# Side-chain swaps in a minibinder against a VapC family toxin

The target is a VapC family toxin from a type II toxin-antitoxin system of a Nitrososphaerota archaeon.

Target sequence: MADSGRDQEHLGIDTNVLVAYLDNEHPLHPETSSLSRKSAAFCPTVIHEAYHTLVFKMKWDKQEASEVLTEVIADENNAFVNQTVRTTKVGLNMSVGHGLGGRDSLILATYLSAGLKNFLTYDKALLSLRVASYGKNSLRIRHP

Starting minibinder: MENLTEEERAEKAHAIRRILIALYKLGVRVTIGERNVLYDQHKAEFTLAQLRVLAAALEAMAQ

Modelled complex:
Amino acid sequence: MADSGRDQEHLGIDTNVLVAYLDNEHPLHPETSSLSRKSAAFCPTVIHEAYHTLVFKMKWDKQEASEVLTEVIADENNAFVNQTVRTTKVGLNMSVGHGLGGRDSLILATYLSAGLKNFLTYDKALLSLRVASYGKNSLRIRHP
Amino acid sequence: MENLTEEERAEKAHAIRRILIALYKLGVRVTIGERNVLYDQHKAEFTLAQLRVLAAALEAMAQ
């Protein structure tokens, strides 16, 4: 991809980290404080899951969640990483080859295909993998 | 410093979010990090009753 080298420094964000960052009342919000000084990357799966979590678990109004997530996407310091037919197929291959759930494999495939080097999550199962790889690309799985 | 029940803390959080969304509709543009700072400032500076009055006023202006 033409811009993958410039996006390599963006931190790929999992849904649970994004929700903790956006909701000041979230118990893990303090752990996300450094994200305000860093460039992040998001994909459609993460944005849609964050909407669901904010509205149905955190009881945000739908308009509130929609507007805040639109601001996340519009922030010029962040990257929005699209999902294509090609990245979807990569995710399916990773799910079969590495024993990952379909949701996890799609997110990892998206960030891997974009050339990202780091992925932030609270998910213990993902953290136990330490690294996800596809071809020559690798993605470190880290706690925030 | 207010002594707040869990329900009142949730209502305070909701009132602050109403304020921030109304400010955005009125043309105030901030990063998410700046939004988080504004949230904490409003939480520290105002009571629930004050936040509700402010939210209602800003929402009326943003219509």

On the target, the site includes an acidic helix bearing Glu64, Glu67 and Glu71, a hydrophobic patch of Tyr21, Leu22 and Val72, and a loop bearing Asn24 and Glu25. The 63-residue binder meets the acidic helix with its helix 1, and the patch and loop with its helix 2.

All structures here are computed, so every effect on binding is a prediction rather than a measurement. Each design is compared with its parent, the best design so far.

## Design 1

Does tyrosine in place of the binder's Asp40 leave predicted binding unchanged?

Result: No, predicted binding drops sharply. Asp40, on helix 2, hydrogen-bonds to the target's Asn24, and a bulky ring may not fit against that loop. The variant has no reliable bound arrangement, and the starting design remains the parent.

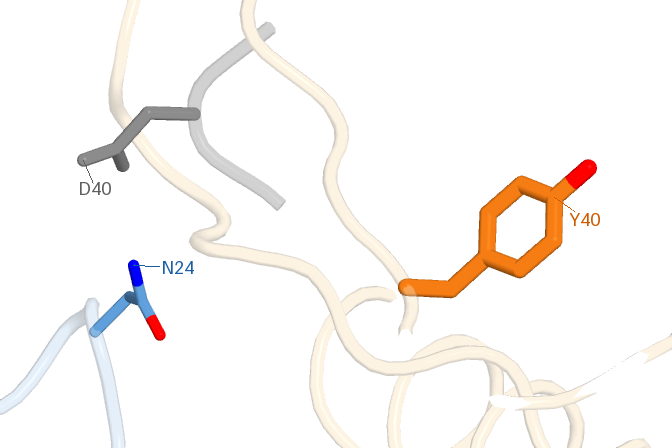
Tyrosine (orange) in place of Asp40 (gray), overlaid on the parent's pose beside the target's Asn24 (blue). The close-ups each come from a single predicted structure, whose polar contacts are dashed; some don't hold up in repeat predictions, and the text doesn't count them.

## Design 2

Are asparagine in place of the binder's Tyr24 and phenylalanine in place of its Tyr39 predicted to strengthen or weaken binding?

Result: They are predicted to weaken it greatly. Tyr24 rests against the target's Glu71, while Tyr39 lies along the target's loop and hydrogen-bonds to Glu25. Losing either the first ring or the second hydroxyl could be responsible, and the new contacts are uncertain.

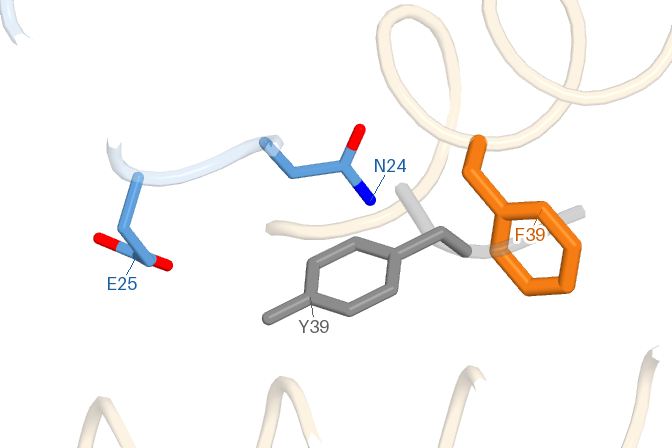
Phenylalanine in place of Tyr39, near the target's Asn24 and Glu25.

## Design 3

Do phenylalanine in place of the binder's Ile32 and glutamine in place of its Asn36 undermine what the parent does well?

Result: Yes, they undermine predicted binding. Ile32 touches the target's Tyr21, Leu22 and Val72, of which phenylalanine keeps only Tyr21. Glutamine still hydrogen-bonds to the target's Asn24 but loses Asn36's bond to the target's Tyr21 backbone. Either larger side chain may spoil the fit.

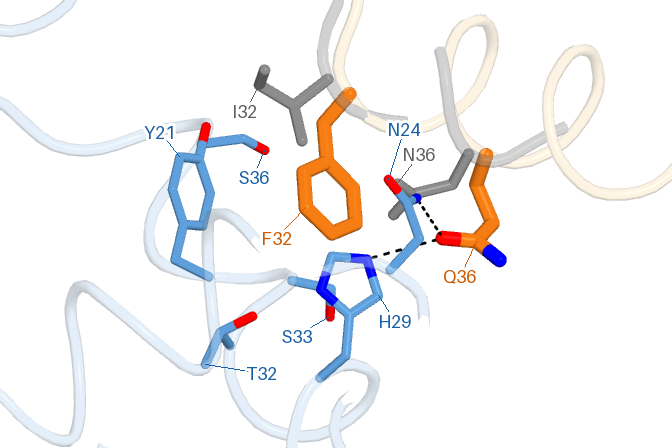
Phenylalanine and glutamine in place of Ile32 and Asn36, with the parent overlaid on the new pose, near the target's Tyr21 and Asn24.

## Design 4

Does glutamine in place of the binder's Arg35 bring about stronger predicted binding?

Result: No, modelled binding weakens greatly, with no dependable placement. Arg35, on helix 2, only grazes the target's Leu22, Val68 and Glu71, so contacts explain little. Its positive charge may matter near the acidic helix.

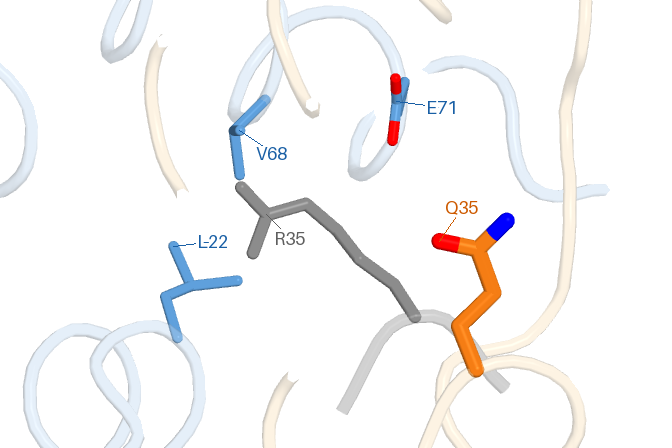
Glutamine in place of Arg35, overlaid on the parent's pose near the target's Leu22, Val68 and Glu71.

## Design 5

With tyrosine in place of the binder's His14, would predicted binding suffer?

Result: Yes, it is expected to suffer. His14, on helix 1, hydrogen-bonds to the target's Glu64, whereas tyrosine finds no lasting partner, perhaps because it is too long. A new contact between the binder's Tyr24 and the target's Glu67 does not compensate.

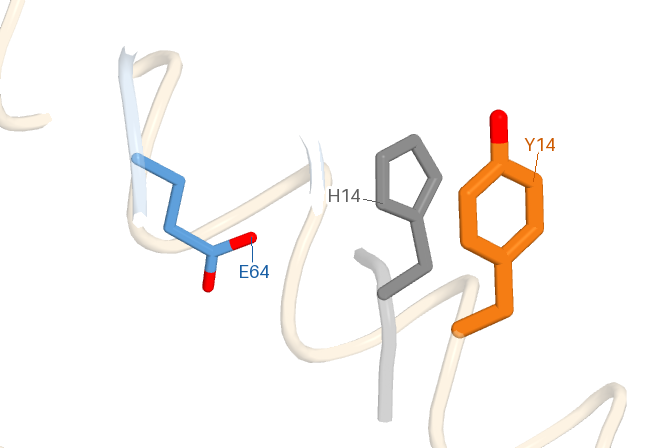
Tyrosine in place of His14, near the target's Glu64.

## Design 6

Does isoleucine in place of the binder's Arg17 leave predicted binding unchanged?

Result: No, predicted binding goes down. Arg17, on helix 1, leans on the target's Trp60 and forms a salt bridge with its Glu64. Isoleucine has neither the reach nor the charge, which may explain why the variant cannot be placed reliably.

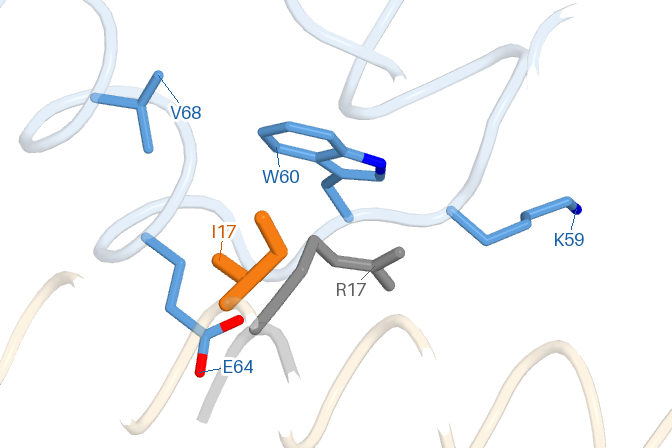
Isoleucine in place of Arg17, near the target's Trp60 and Glu64.

## Design 7

Is asparagine in place of the binder's Arg17 predicted to strengthen or weaken binding?

Result: It is predicted to weaken it severely, again leaving the complex uncertain. Polarity alone apparently cannot replace the long, positive side chain that spans the target's Trp60 and Glu64.

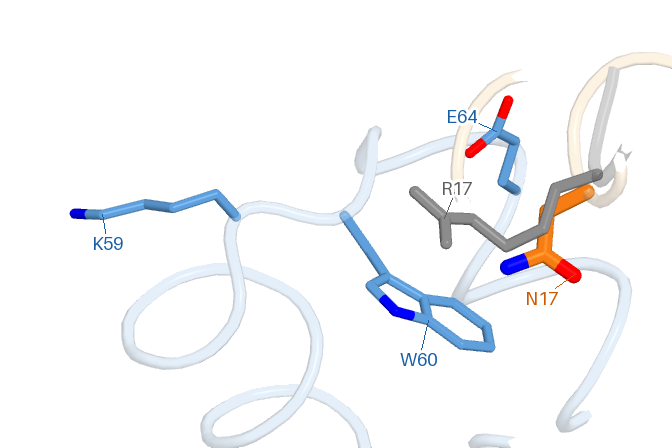
Asparagine in place of Arg17, near the target's Trp60 and Glu64.

## Design 8

Does alanine in place of the binder's Ile32 undermine what the parent does well?

Result: Yes, it badly undermines predicted binding, and no convincing arrangement emerges. A methyl group is probably too small to cover the target's Tyr21, Leu22 and Val72 as isoleucine does.

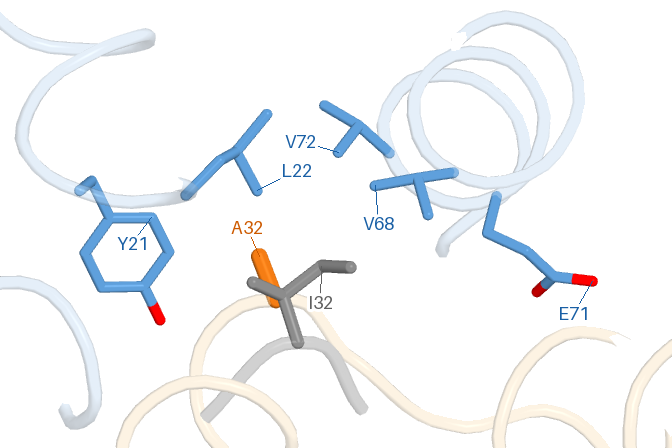
Alanine in place of Ile32, near the target's Tyr21, Leu22 and Val72.

## Design 9

Does tyrosine in place of the binder's Ile21 bring about stronger predicted binding?

Result: No; predicted binding roughly matches that of the parent, which is kept. Like isoleucine, tyrosine lies against the target's Glu64 and Glu67, and it also reaches Gln63. The binder's Tyr24 gains contact with Glu67 and its Arg35 a salt bridge to Glu64, while its His14 loses the hydrogen bond to Glu64. These changes may offset one another.

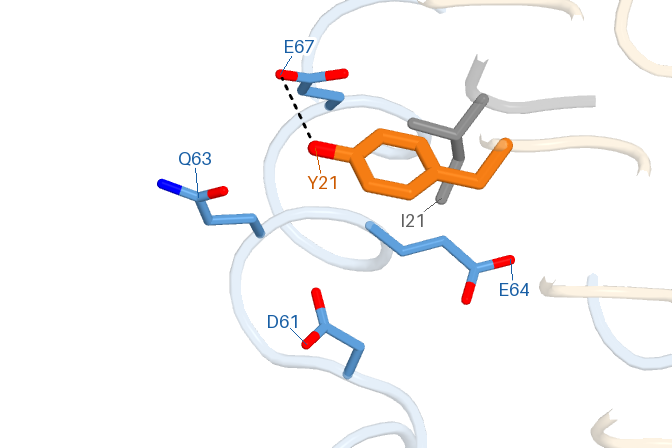
Tyrosine in place of the binder's Ile21, near the target's Gln63, Glu64 and Glu67.

## Design 10

With phenylalanine in place of the binder's His14 and threonine in place of its Asn36, would predicted binding suffer?

Result: Yes, it is expected to suffer heavily. Phenylalanine cannot make His14's hydrogen bond to the target's Glu64, and threonine may fall short of the target's Tyr21 backbone. The new geometry is uncertain, and the two effects cannot be separated.

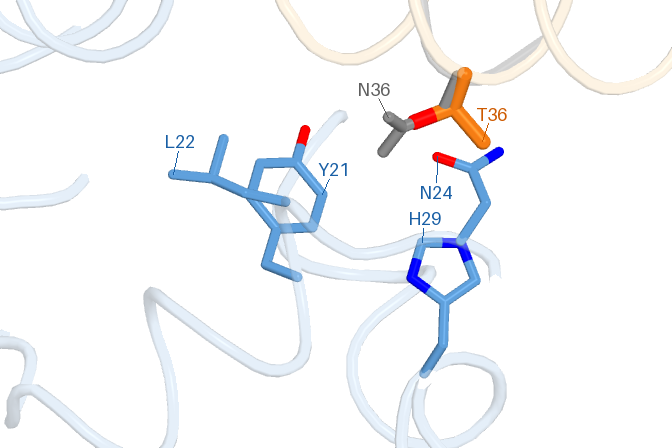
Threonine in place of Asn36, near the target's Tyr21, Asn24 and His29.

## Design 11

Do isoleucine in place of the binder's Arg18 and alanine in place of its Ile32 leave predicted binding unchanged?

Result: No, predicted binding falls steeply, without a trustworthy complex. Arg18, on helix 1, only brushes the target's Glu64. Alanine at the hydrophobic patch was already very costly alone, so this design says little about position 18.

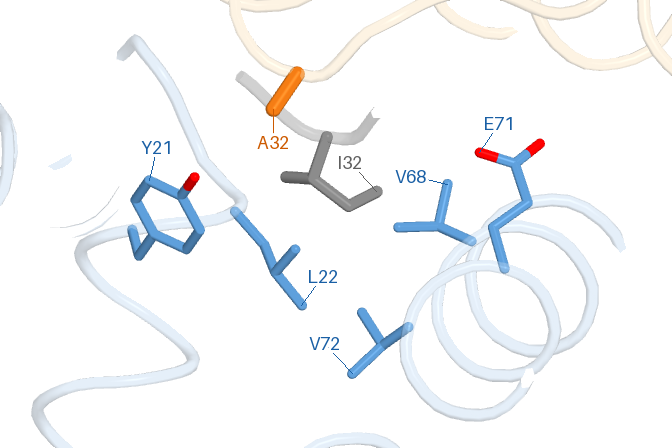
Alanine in place of Ile32, overlaid on the parent's pose near the target's Tyr21, Leu22 and Val72.

## Design 12

Is arginine in place of the binder's Ile32 predicted to strengthen or weaken binding?

Result: It is predicted to weaken it greatly, with no clear docking position. Despite the glutamates nearby, Ile32 faces the target's hydrophobic patch, where burying a charge is probably costly.

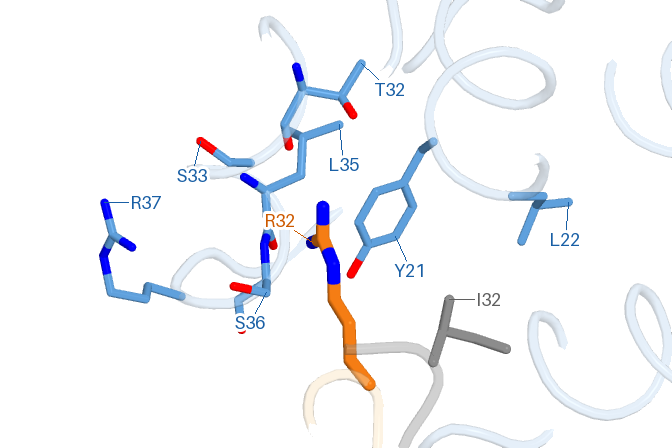
Arginine in place of Ile32, overlaid on the parent's pose near the target's Tyr21 and Leu22.

## Design 13

Does methionine in place of the binder's Ile21 undermine what the parent does well?

Result: No, it improves predicted binding, and this design becomes the parent. Methionine still rests on the target's Glu64 and Glu67. The binder's Tyr24 and Arg35 gain the same contacts as in Design 9, and its His14 loses the same bond, so these shifts alone do not explain the improvement. A flexible side chain may fit better along the glutamates' nonpolar stems.

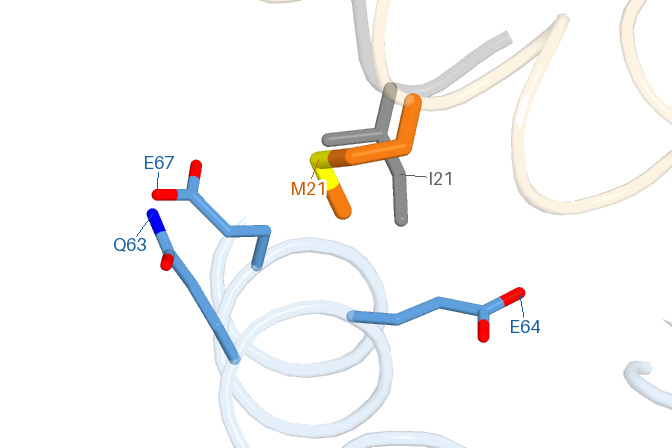
Methionine in place of Ile21, near the target's Gln63, Glu64 and Glu67.

## Design 14

Do arginine in place of the binder's Lys25 and aspartate in place of its Asn36 bring about stronger predicted binding?

Result: No, modelled binding weakens sharply. In this parent Lys25 only skims the target's Gln63, and arginine merely brushes Gln63 and Glu67. Aspartate hydrogen-bonds to the target's Asn24 and His29 but loses the bond to its Tyr21 backbone, plausibly because it lacks asparagine's amide donor. The binder's Ala13 also loses contact with the target's Glu25. Neither swap is tested alone.

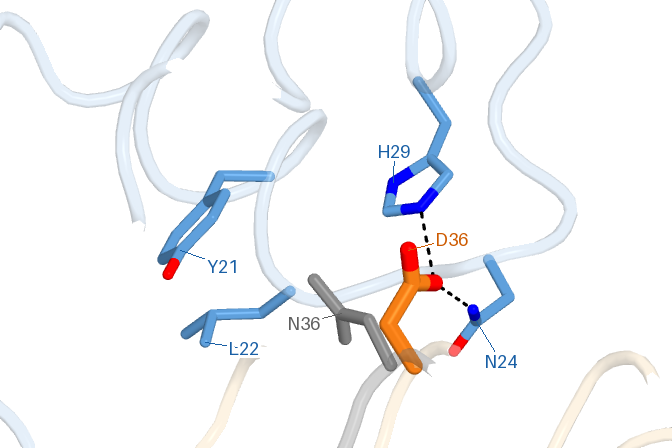
Aspartate in place of Asn36, near the target's Tyr21, Asn24 and His29.

## Design 15

With phenylalanine in place of the binder's Ala13, would predicted binding suffer?

Result: Yes, it is expected to suffer. Both side chains touch the target's Glu25 from helix 1, so the contacts do not explain the loss.

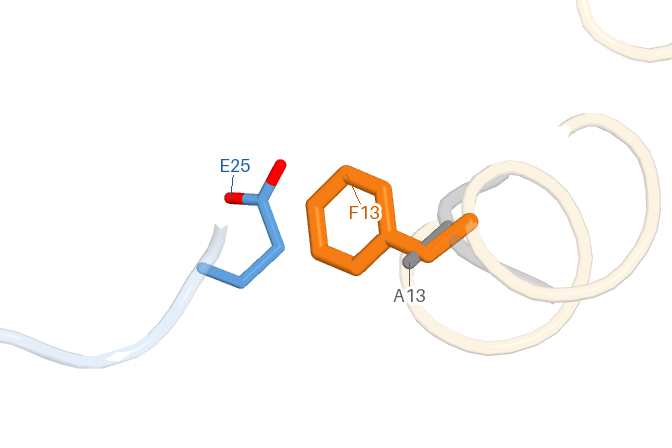
Phenylalanine in place of Ala13, near the target's Glu25.

## Design 16

Do proline in place of the binder's Lys25 and aspartate in place of its Asn36 leave predicted binding unchanged?

Result: No, predicted binding goes far down, and the binder's placement is unresolved. Lys25 makes little contact, but proline could distort helix 1. Aspartate may again forfeit the bond to the target's Tyr21 backbone, so either swap could contribute.

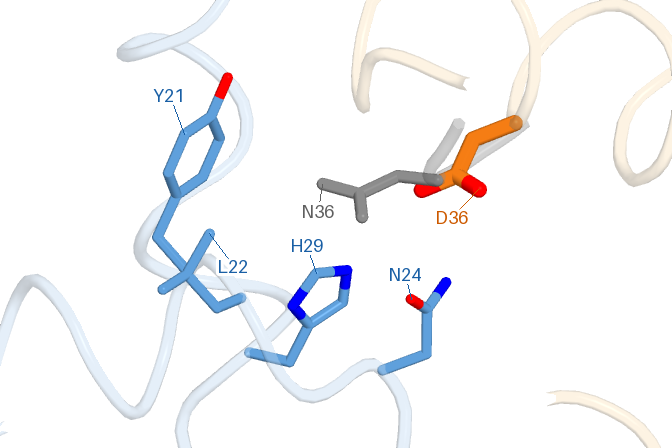
Aspartate in place of Asn36, overlaid on the parent's pose near the target's Tyr21, Asn24 and His29.

## Design 17

Are serine in place of the binder's His14 and isoleucine in place of its Met21 predicted to strengthen or weaken binding?

Result: They are predicted to strengthen it greatly, and both are kept. His14 has no stable partner in this parent, whereas serine hydrogen-bonds to the target's Glu64. Isoleucine keeps the target's Glu64 and Glu67 and adds Val68. The binder's Arg18 now rests on Glu64, and its Lys25 regains a salt bridge with Glu67, although its Ala13, Arg17 and Tyr24 lose some packing. Serine's small size may let helix 1 settle more snugly.

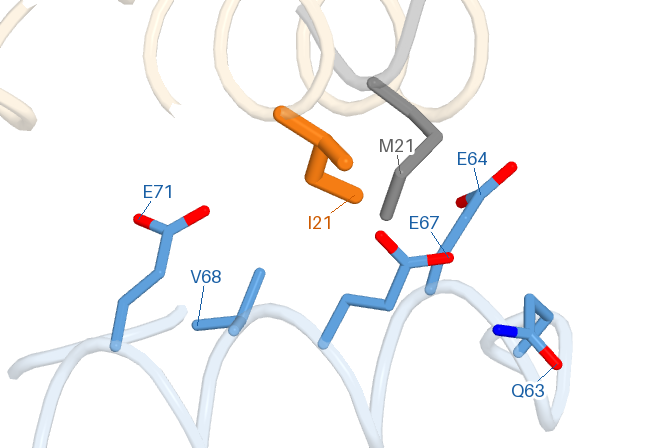
Isoleucine in place of Met21, near the target's Glu64, Glu67 and Val68.

## What the predictions favor

The best overall is Design 17: MENLTEEERAEKASAIRRILIALYKLGVRVTIGERNVLYDQHKAEFTLAQLRVLAAALEAMAQ

With Ile21 restored, it differs from the start only by serine in place of His14. That swap therefore accounts for the large predicted gain over the starting design.

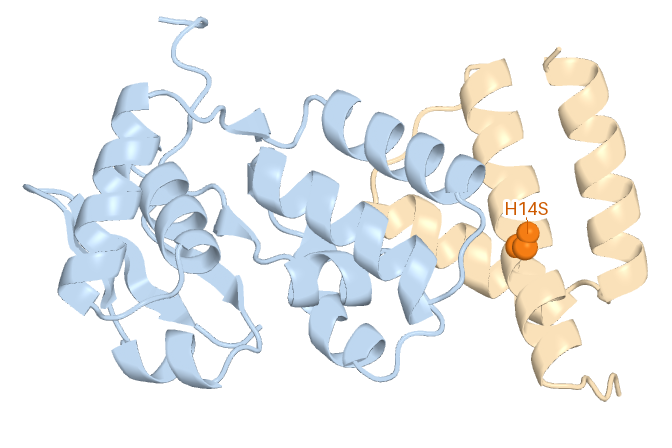
The final complex, with the target pale blue, the binder pale orange and the binder's Ser14 as orange spheres.

On binder helix 1, the predictions favor a small hydrogen-bonding serine at 14 and a long, positive arginine at 17, both engaging the target's Glu64. Position 21 accepts several largely hydrophobic side chains. Methionine does best alongside His14 but is untested with Ser14.

On binder helix 2, they favor a medium-sized aliphatic isoleucine at 32 for the hydrophobic patch, arginine at 35, which ends up salt-bridged to the target's Glu71, and aspartate at 40 for the target's Asn24. The binder's Tyr24, Lys25, Asn36 and Tyr39 also carry the modelled interface, though they are changed only in paired swaps, and the salt bridge from its Lys43 to the target's Glu25 is untested.

The predictions argue against an aromatic ring at binder positions 13 or 40, tyrosine at 14, loss of arginine at 17 or 35, and a tiny or positively charged side chain at 32.